Interviewer: The target is a MarR family transcriptional regulator from Bacillota.

Its sequence is: MAEKQLEVLLRQFKELTRVYRDAVSHSGVSENVFWIWYSLILFDDEYSQQDLSNTWSLAKQTVNNIITQMVHNHYVILELVPDSRNRKIIRLTDRGRQYGASIVKPIFEAEKRVLQRIDPGELVACTTALTKFTSILKEEIDEG

The starting minibinder is: SEKLKEFRKKQFRIMRDAGGDLVDFFKKALKALNDFIKEVKDDDDDDDDDIREAIVFNFLLQVLKLFKFFSK

Computed backbone of the complex, before any changes:
């Protein structure tokens, strides 16, 4: 019984990946470019290239190539933060904000509509169960 | 609200700092969510919308992290 439920769960994760990949494929940009735009537009915080590399588990050169292209297209500028350990932050231009919003908005709005249709209690139960599963699995693997 | 905005920033920072470590992300992100819910309930405000938004945001980030994990 438990093994059958795990198979169902893993099949659902595969389907979730397919749904997101298909949706992002209609955005007009690559997956890596999409998620970088998603970060820059969605959140009102300062990001370095290293921050984006860590957040999305992307190679530093991949992020650098993408950000360099965004600078070339006048979507972002790179700014040194005084006394911040040689950290450069990525700042959106007005042109970049307008373009990036058009890239991420369709998926972000779809996500919002889906989540309005799901009970918050079910969402908390799901995240709690996933957290427990991953923690216990790690403990069992480390001990075995 | 300002509390919700700070919560979202904290969730992203946890995601950044965890990198590819799903266990670290899930544990810290869930703890931060539970702390936020407790904090909002302790304040006498019209906060049910903030709690709902925080739950939704935490779930969304977990979904996105799983997506990246299974995508490689």
């Amino acid at each position: 019984m438990a093994e059958k439920q795990l198979e169902v769960l893993l099949r659902q994760f595969k389907e979730l990946t397919r749904v997101y990949r298909d949706a992002v494929s209609h955005s007009g940009v690559s997956e890596n470019v999409f998620w970088i735009w998603y970060s820059l537009i969605l959140f009102d915080d300062e990001y370095s290239q290293q921050d984006l590399s860590n957040t999305w588990s992307l190679a530093k050169q991949t992020v650098n190539n993408i950000i360099t292209q965004m600078v070339h297209n006048h979507y972002v500028i790179l700014e040194l933060v005084p006394d911040s350990r040689n950290r450069k932050i990525i700042r959106l231009t007005d042109r970049g904000r307008q373009y990036g919003a058009s890239i991420v908005k369709p998926i972000f709005e779809a996500e919002k509509r889906v989540l309005q249709r799901i009970d918050p209690g079910e969402l908390v139960a799901c995240t709690t169960a996933l957290t427990k599963f991953t923690s216990i699995l790690k403990e069992e693997i480390d001990e075995g | 609200s300002e509390k919700l905005k700070e919560f979202r920033k904290k969730q992203f920072r946890i995601m950044r700092d965890a990198g590819g470590d799903l266990v670290d992300f899930f544990k810290k992100a869930l703890k931060a969510l539970n702390d936020f819910i407790k904090e909002v309930k302790d304040d006498d405000d019209d906060d049910d919308d903030d709690i709902r938004e925080a739950i939704v945001f935490n779930f969304l980030l977990q979904v996105l992290k799983l997506f990246k994990f299974f995508s490689k």

Designer: All the structures and binding changes here are computed predictions, not observations.

Interviewer: The first step is Lys68→Glu, in the binder's third helix. Does it hurt binding?

Designer: No, predicted binding is essentially unchanged. Lysine rests against the target's Trp56, and glutamate keeps that contact while adding a hydrogen bond to Ser57. The position seems to tolerate either charge. The starting design remains our template, the one each change is made on.

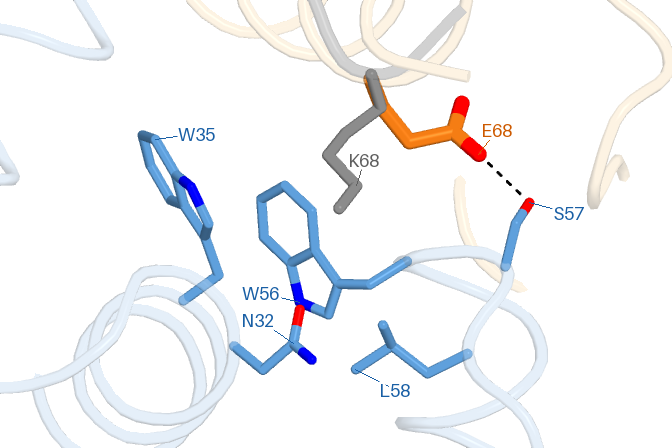
Lys68→Glu, with the old side chain in gray, the new one in orange, and target residues including Trp56 and Ser57 in blue. Throughout, dashed lines are the polar contacts of just the one model drawn; some don't hold up in repeat predictions, and the text doesn't count them.

Interviewer: Is Lys27→Asn, in the second helix, an upgrade or a downgrade?

Designer: Neither; it is predicted to be a sideways move. Lysine lies against the target's Thr131, whereas asparagine hydrogen-bonds to Ser135. One contact may simply offset the other, and the template keeps lysine.

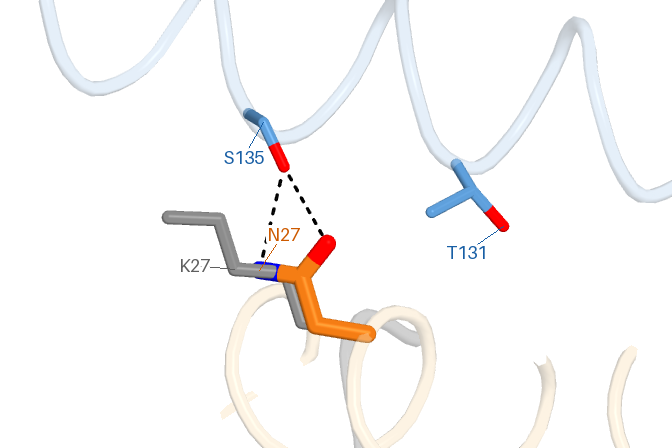
Lys27→Asn beside the target's Thr131 and Ser135.

Interviewer: Would Leu66→Gln, in the third helix, be a step backward?

Designer: No, the prediction is more like standing still. Glutamine keeps leucine's contact with the target's Phe13 and also reaches Leu130. Its methylene groups may supply enough nonpolar surface to stand in for leucine, but the change isn't carried forward.

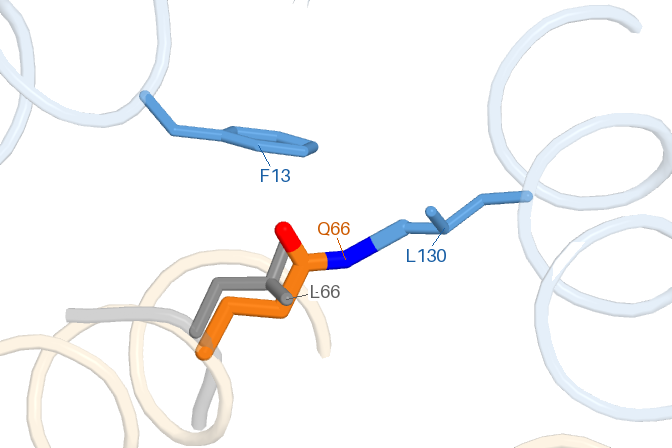
Leu66→Gln with the target's Phe13 and Leu130.

Interviewer: Do Phe59→Leu and Leu64→Ile, together in the third helix, hurt binding?

Designer: Yes, modelled binding weakens. The binder's Phe59 spans the target's Leu115, Leu123, Cys126 and Thr127, while leucine reaches only Thr127. At position 64, isoleucine holds on to the target's Trp35 and Trp56 but loses Tyr20 and Tyr38. Both replacements are hydrophobic, so size and shape probably matter, though neither change can be blamed alone. Both are dropped.

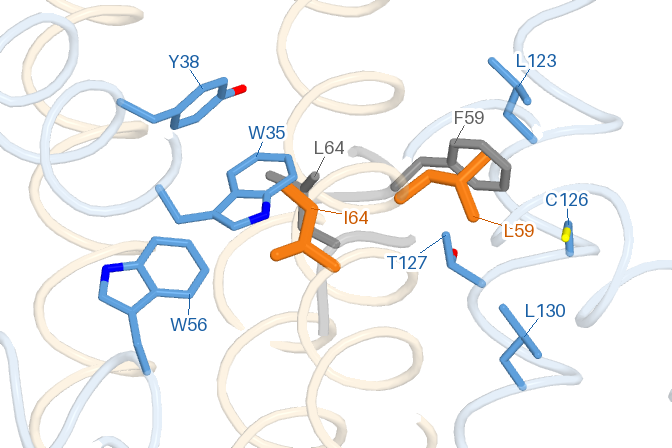
Phe59→Leu and Leu64→Ile among target residues including Trp35, Tyr38, Trp56, Leu123 and Thr127.

Interviewer: Is Val23→Tyr in the second helix, with Phe57→Leu in the third, an upgrade or a downgrade?

Designer: Neither, by the prediction. Tyrosine keeps valine's contacts with the target's Thr134 and Lys138 and adds Ser135, while leucine loses the hold that phenylalanine has on the target's Phe43. The effects could cancel, or both could be small. The template stays as it is.

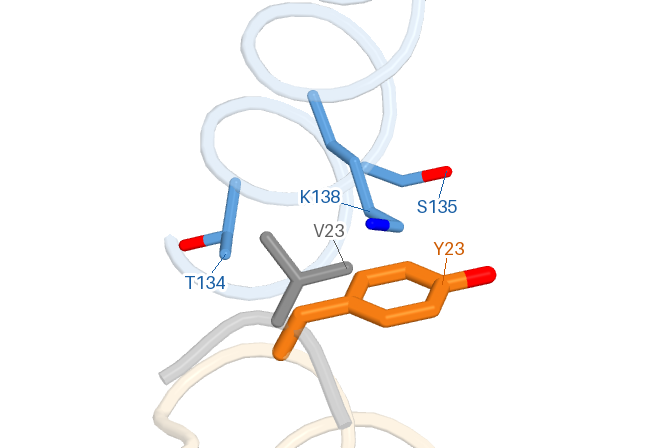
Val23→Tyr next to the target's Thr134, Ser135 and Lys138.

Interviewer: Would Phe12→Arg, in the first helix, set the binder back?

Designer: No, it is a large step forward in predicted binding. Phenylalanine only leans on the target's Phe43. Arginine preserves that contact, hydrogen-bonds to the same residue's backbone, and forms a salt bridge with Asp45 in a target loop. A long side chain with a charged tip plausibly suits a spot where aromatic and acidic residues meet, though it is unclear which contact matters most. Arg12 enters the template.

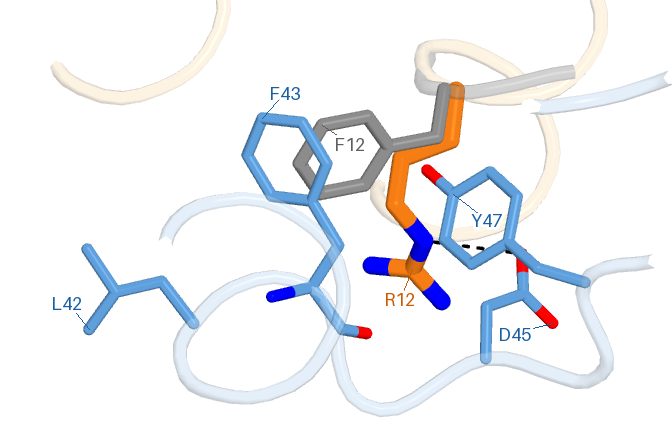
Phe12→Arg with the target's Leu42, Phe43, Asp45 and Tyr47.

Interviewer: Does Arg16→His, one turn along that helix, hurt binding?

Designer: No, computed binding is about the same. Arginine forms a salt bridge with the target's Asp51 but also sits near its positively charged Arg87. Histidine instead touches the target's Tyr47 and hydrogen-bonds to Thr55. Giving up both an attraction and a repulsion may come out even. The template retains Arg16.

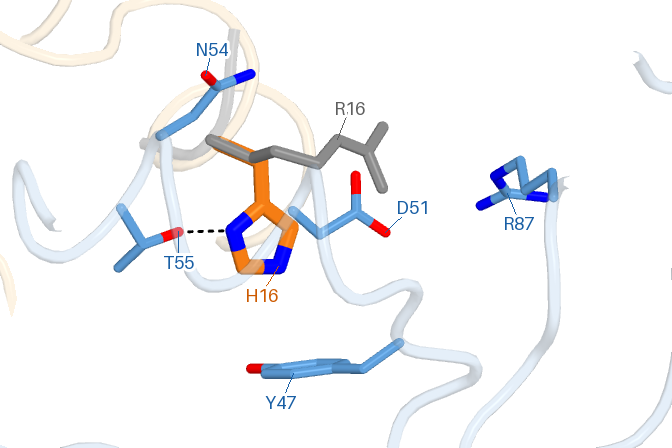
Arg16→His near the target's Tyr47, Asp51, Thr55 and Arg87.

Interviewer: Is Met15→Arg, also in the first helix, an upgrade or a downgrade?

Designer: A predicted downgrade. Methionine lies across the target's Thr55 and Trp56, and arginine keeps only Trp56. That patch probably suits a flexible nonpolar side chain better than a charge with no partner. Met15 stays.

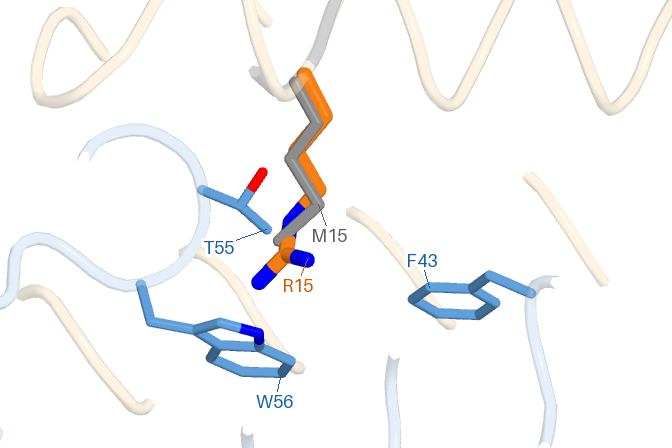
Met15→Arg beside the target's Phe43, Thr55 and Trp56.

Interviewer: Would Leu61→Ala with Lys68→Tyr, both in the third helix, be a step backward?

Designer: Yes, predicted binding worsens greatly. Alanine loses leucine's contact with the target's Phe43. Tyrosine still touches the target's Trp56, but trades lysine's hydrogen bond to that backbone for one to Trp35. Among other shifts, the binder's Arg12 loses its salt bridge to the target's Asp45. The pair may unsettle the wider interface, though their shares can't be separated. Neither is kept.

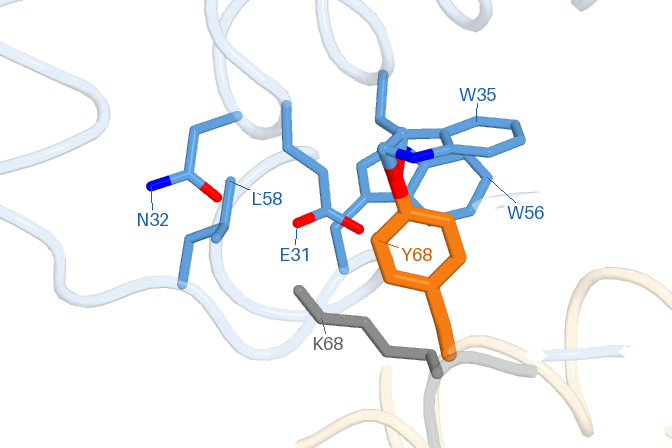
Lys68→Tyr among target residues including Asn32, Trp35 and Trp56.

Interviewer: Does Leu30→Gln in the second helix, with Leu64→His in the third, hurt binding?

Designer: No, it is predicted to help. Leu30 rests on the target's Thr128 and Thr131, whereas glutamine hydrogen-bonds to Thr127 and Thr128 while still touching Thr131. Histidine keeps Leu64's contacts with the target's Tyr20, Trp35, Tyr38 and Trp56 and adds a hydrogen bond to Glu111. Each appears to fill its space while satisfying a polar neighbor, so either could be responsible. Both join the template.

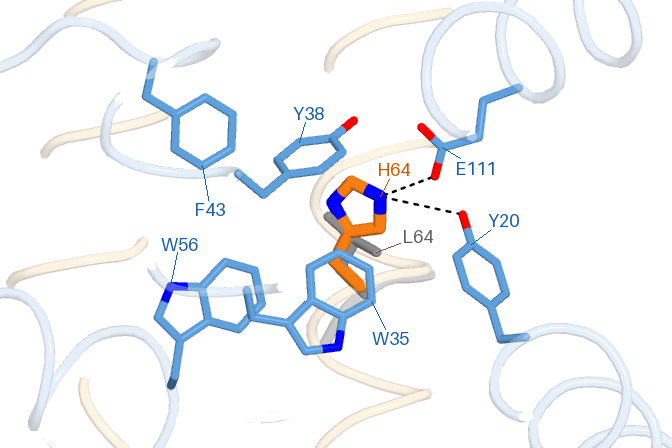
Leu64→His with the target's Tyr20, Trp35, Tyr38, Trp56 and Glu111.

Interviewer: Is Arg12→Asn, paired with Phe67→His in the third helix, an upgrade or a downgrade?

Designer: Neither; modelled binding holds level. Asparagine stays against the target's Phe43 without the salt bridge to Asp45. Histidine keeps a ring on the target's Thr17, Tyr20 and Trp35 but loses Arg21 and Glu31. The contacts don't explain why these losses cost so little. The template is unchanged.

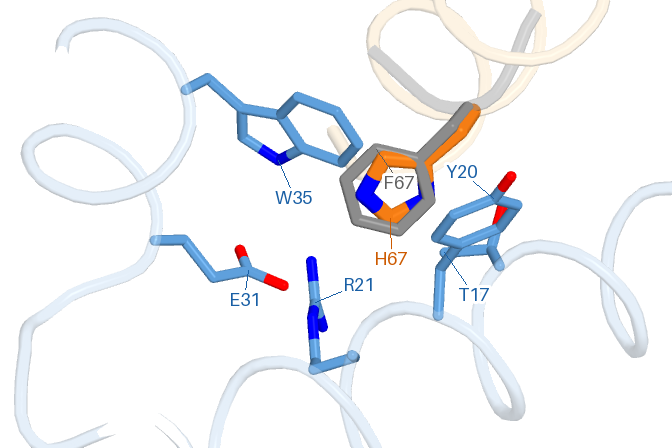
Phe67→His with the target's Thr17, Tyr20, Arg21, Glu31 and Trp35.

Interviewer: Would Arg12→Met with Lys68→Arg be a step backward?

Designer: No, predicted binding stands still. Methionine also keeps the target's Phe43 and gives up Asp45. At position 68, arginine swaps lysine's hydrogen bond to the target's Asn32 for bonds to the backbone of Trp56 and Ser57. The salt bridge again looks dispensable, so the earlier gain at position 12 may owe something to removing phenylalanine, although the paired changes leave that uncertain. Neither change is adopted.

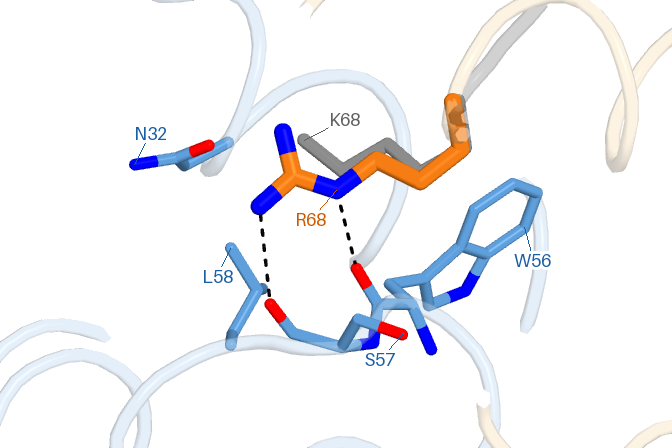
Lys68→Arg near the target's Asn32, Trp56, Ser57 and Leu58.

Interviewer: Do Gln62→Ala and Lys68→Asn, both in the third helix, hurt binding?

Designer: No, they improve computed binding. Glutamine sits against the target's Thr127, which alanine only grazes. Asparagine gives up the bond to the target's Asn32, stays against Trp56, and hydrogen-bonds to that residue's backbone and to Ser57. A short amide may fit well where the target's helix gives way to a loop. However, glutamate and arginine make related bonds there without a gain, and alanine may contribute too. The template takes both changes.

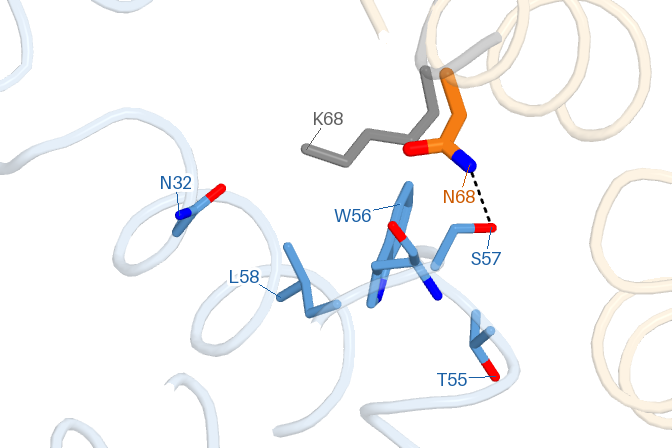
Lys68→Asn among target residues including Asn32, Trp56 and Ser57.

Interviewer: Is Phe67→Lys with Phe70→Thr, near the binder's C-terminus, an upgrade or a downgrade?

Designer: A downgrade in expected binding. Lysine keeps the target's Tyr20 and Trp35 but loses Thr17, Arg21 and Glu31. Threonine still touches the target's Phe13 and adds a hydrogen bond to Thr17. The broad rings probably cover this surface better, though either replacement could account for the loss. Both phenylalanines stay.

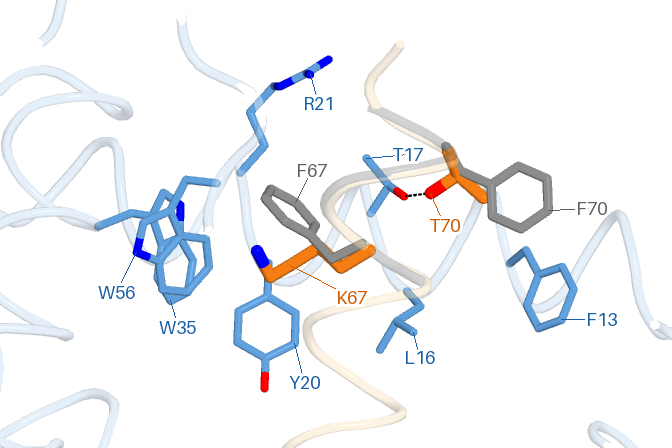
Phe67→Lys and Phe70→Thr with the target's Phe13, Thr17, Tyr20, Arg21 and Trp35.

Interviewer: Would Val23→Ala with Gln30→Glu, in the second helix, set the binder back?

Designer: No, it is predicted to stay about where it is. Alanine keeps the target's Thr134 but loses Lys138, which now forms a salt bridge with the binder's Asp21. Glutamate retains the hydrogen bond to the target's Thr128, loses the one to Thr127, and touches Thr131. Gains and losses may balance, and the template keeps Val23 and Gln30.

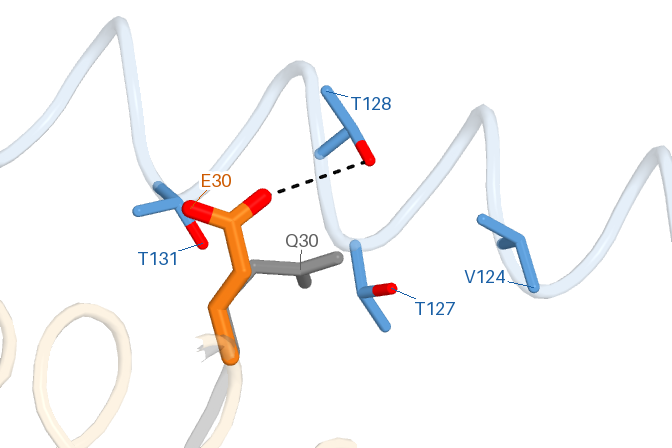
Gln30→Glu beside the target's Val124, Thr127, Thr128 and Thr131.

Interviewer: Does Arg16→Ser with Leu61→Asn hurt binding?

Designer: No, modelled binding is essentially unchanged. Serine gives up arginine's salt bridge, which in this template is with the target's Asp45, and hydrogen-bonds to Asp51. Asparagine only brushes the target's Phe43, where leucine rests against it, and the binder's Met15 comes away from the target's Thr55 and Trp56. It isn't evident from the contacts why this is tolerated. Neither change is kept.

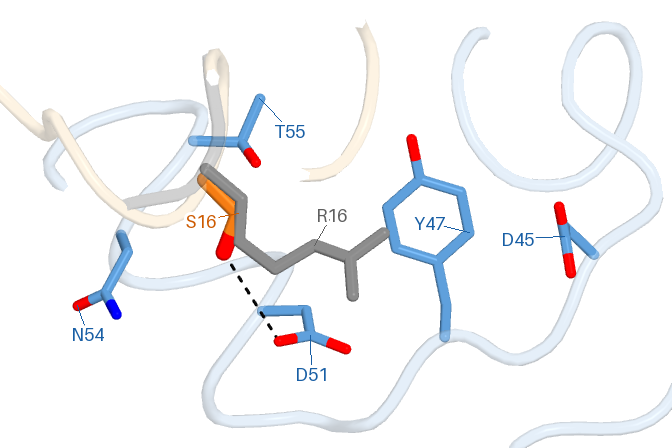
Arg16→Ser near target residues including Asp45, Asp51 and Thr55.

Interviewer: Which design comes out best overall?

Designer: The template carrying Phe12→Arg, Leu30→Gln, Gln62→Ala, Leu64→His and Lys68→Asn. It is predicted to bind far better than the start, and its interface is modelled with confidence.

Its sequence is: SEKLKEFRKKQRRIMRDAGGDLVDFFKKAQKALNDFIKEVKDDDDDDDDDIREAIVFNFLLAVHKLFNFFSK

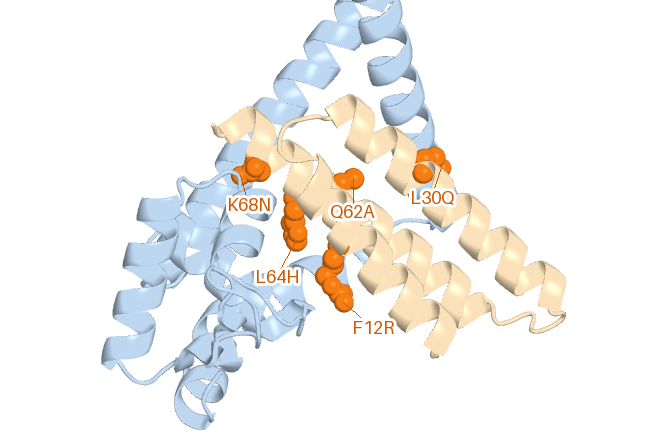
The whole final complex, with the target in pale blue, the binder in pale orange, and side chains that differ from the start as orange spheres.

Interviewer: What does this target want from a binder?

Designer: The predictions favor a largely hydrophobic third helix carrying the interface. The binder's Ile55, Val56, Phe59 and Leu60 cover the target's patch around Leu115 and Leu123. Further along, the binder's Val63, Leu66, Phe67 and Phe70 meet the surface around the target's Phe13, Tyr20 and Trp35.

Around that core, they favor polar side chains that keep their packing and find a partner. The clearest case is arginine in place of phenylalanine at position 12, beside the target's Phe43 and Asp45, although asparagine and methionine are tolerated in paired changes. The binder's Gln30 reaches the target's threonines, His64 its Glu111, and Asn68 its Trp56 and Ser57. The evidence for those three, and for a small residue at position 62, comes only from pairs. Binder positions 16, 23, 27 and 66 look more forgiving.

The predictions argue against arginine at position 15, leucine at 59 with isoleucine at 64, lysine at 67 with threonine at 70, and especially alanine at 61 with tyrosine at 68. An extra hydrogen bond often brings no computed gain, so they favor preserving the close nonpolar fit and adding polar contacts where that fit survives.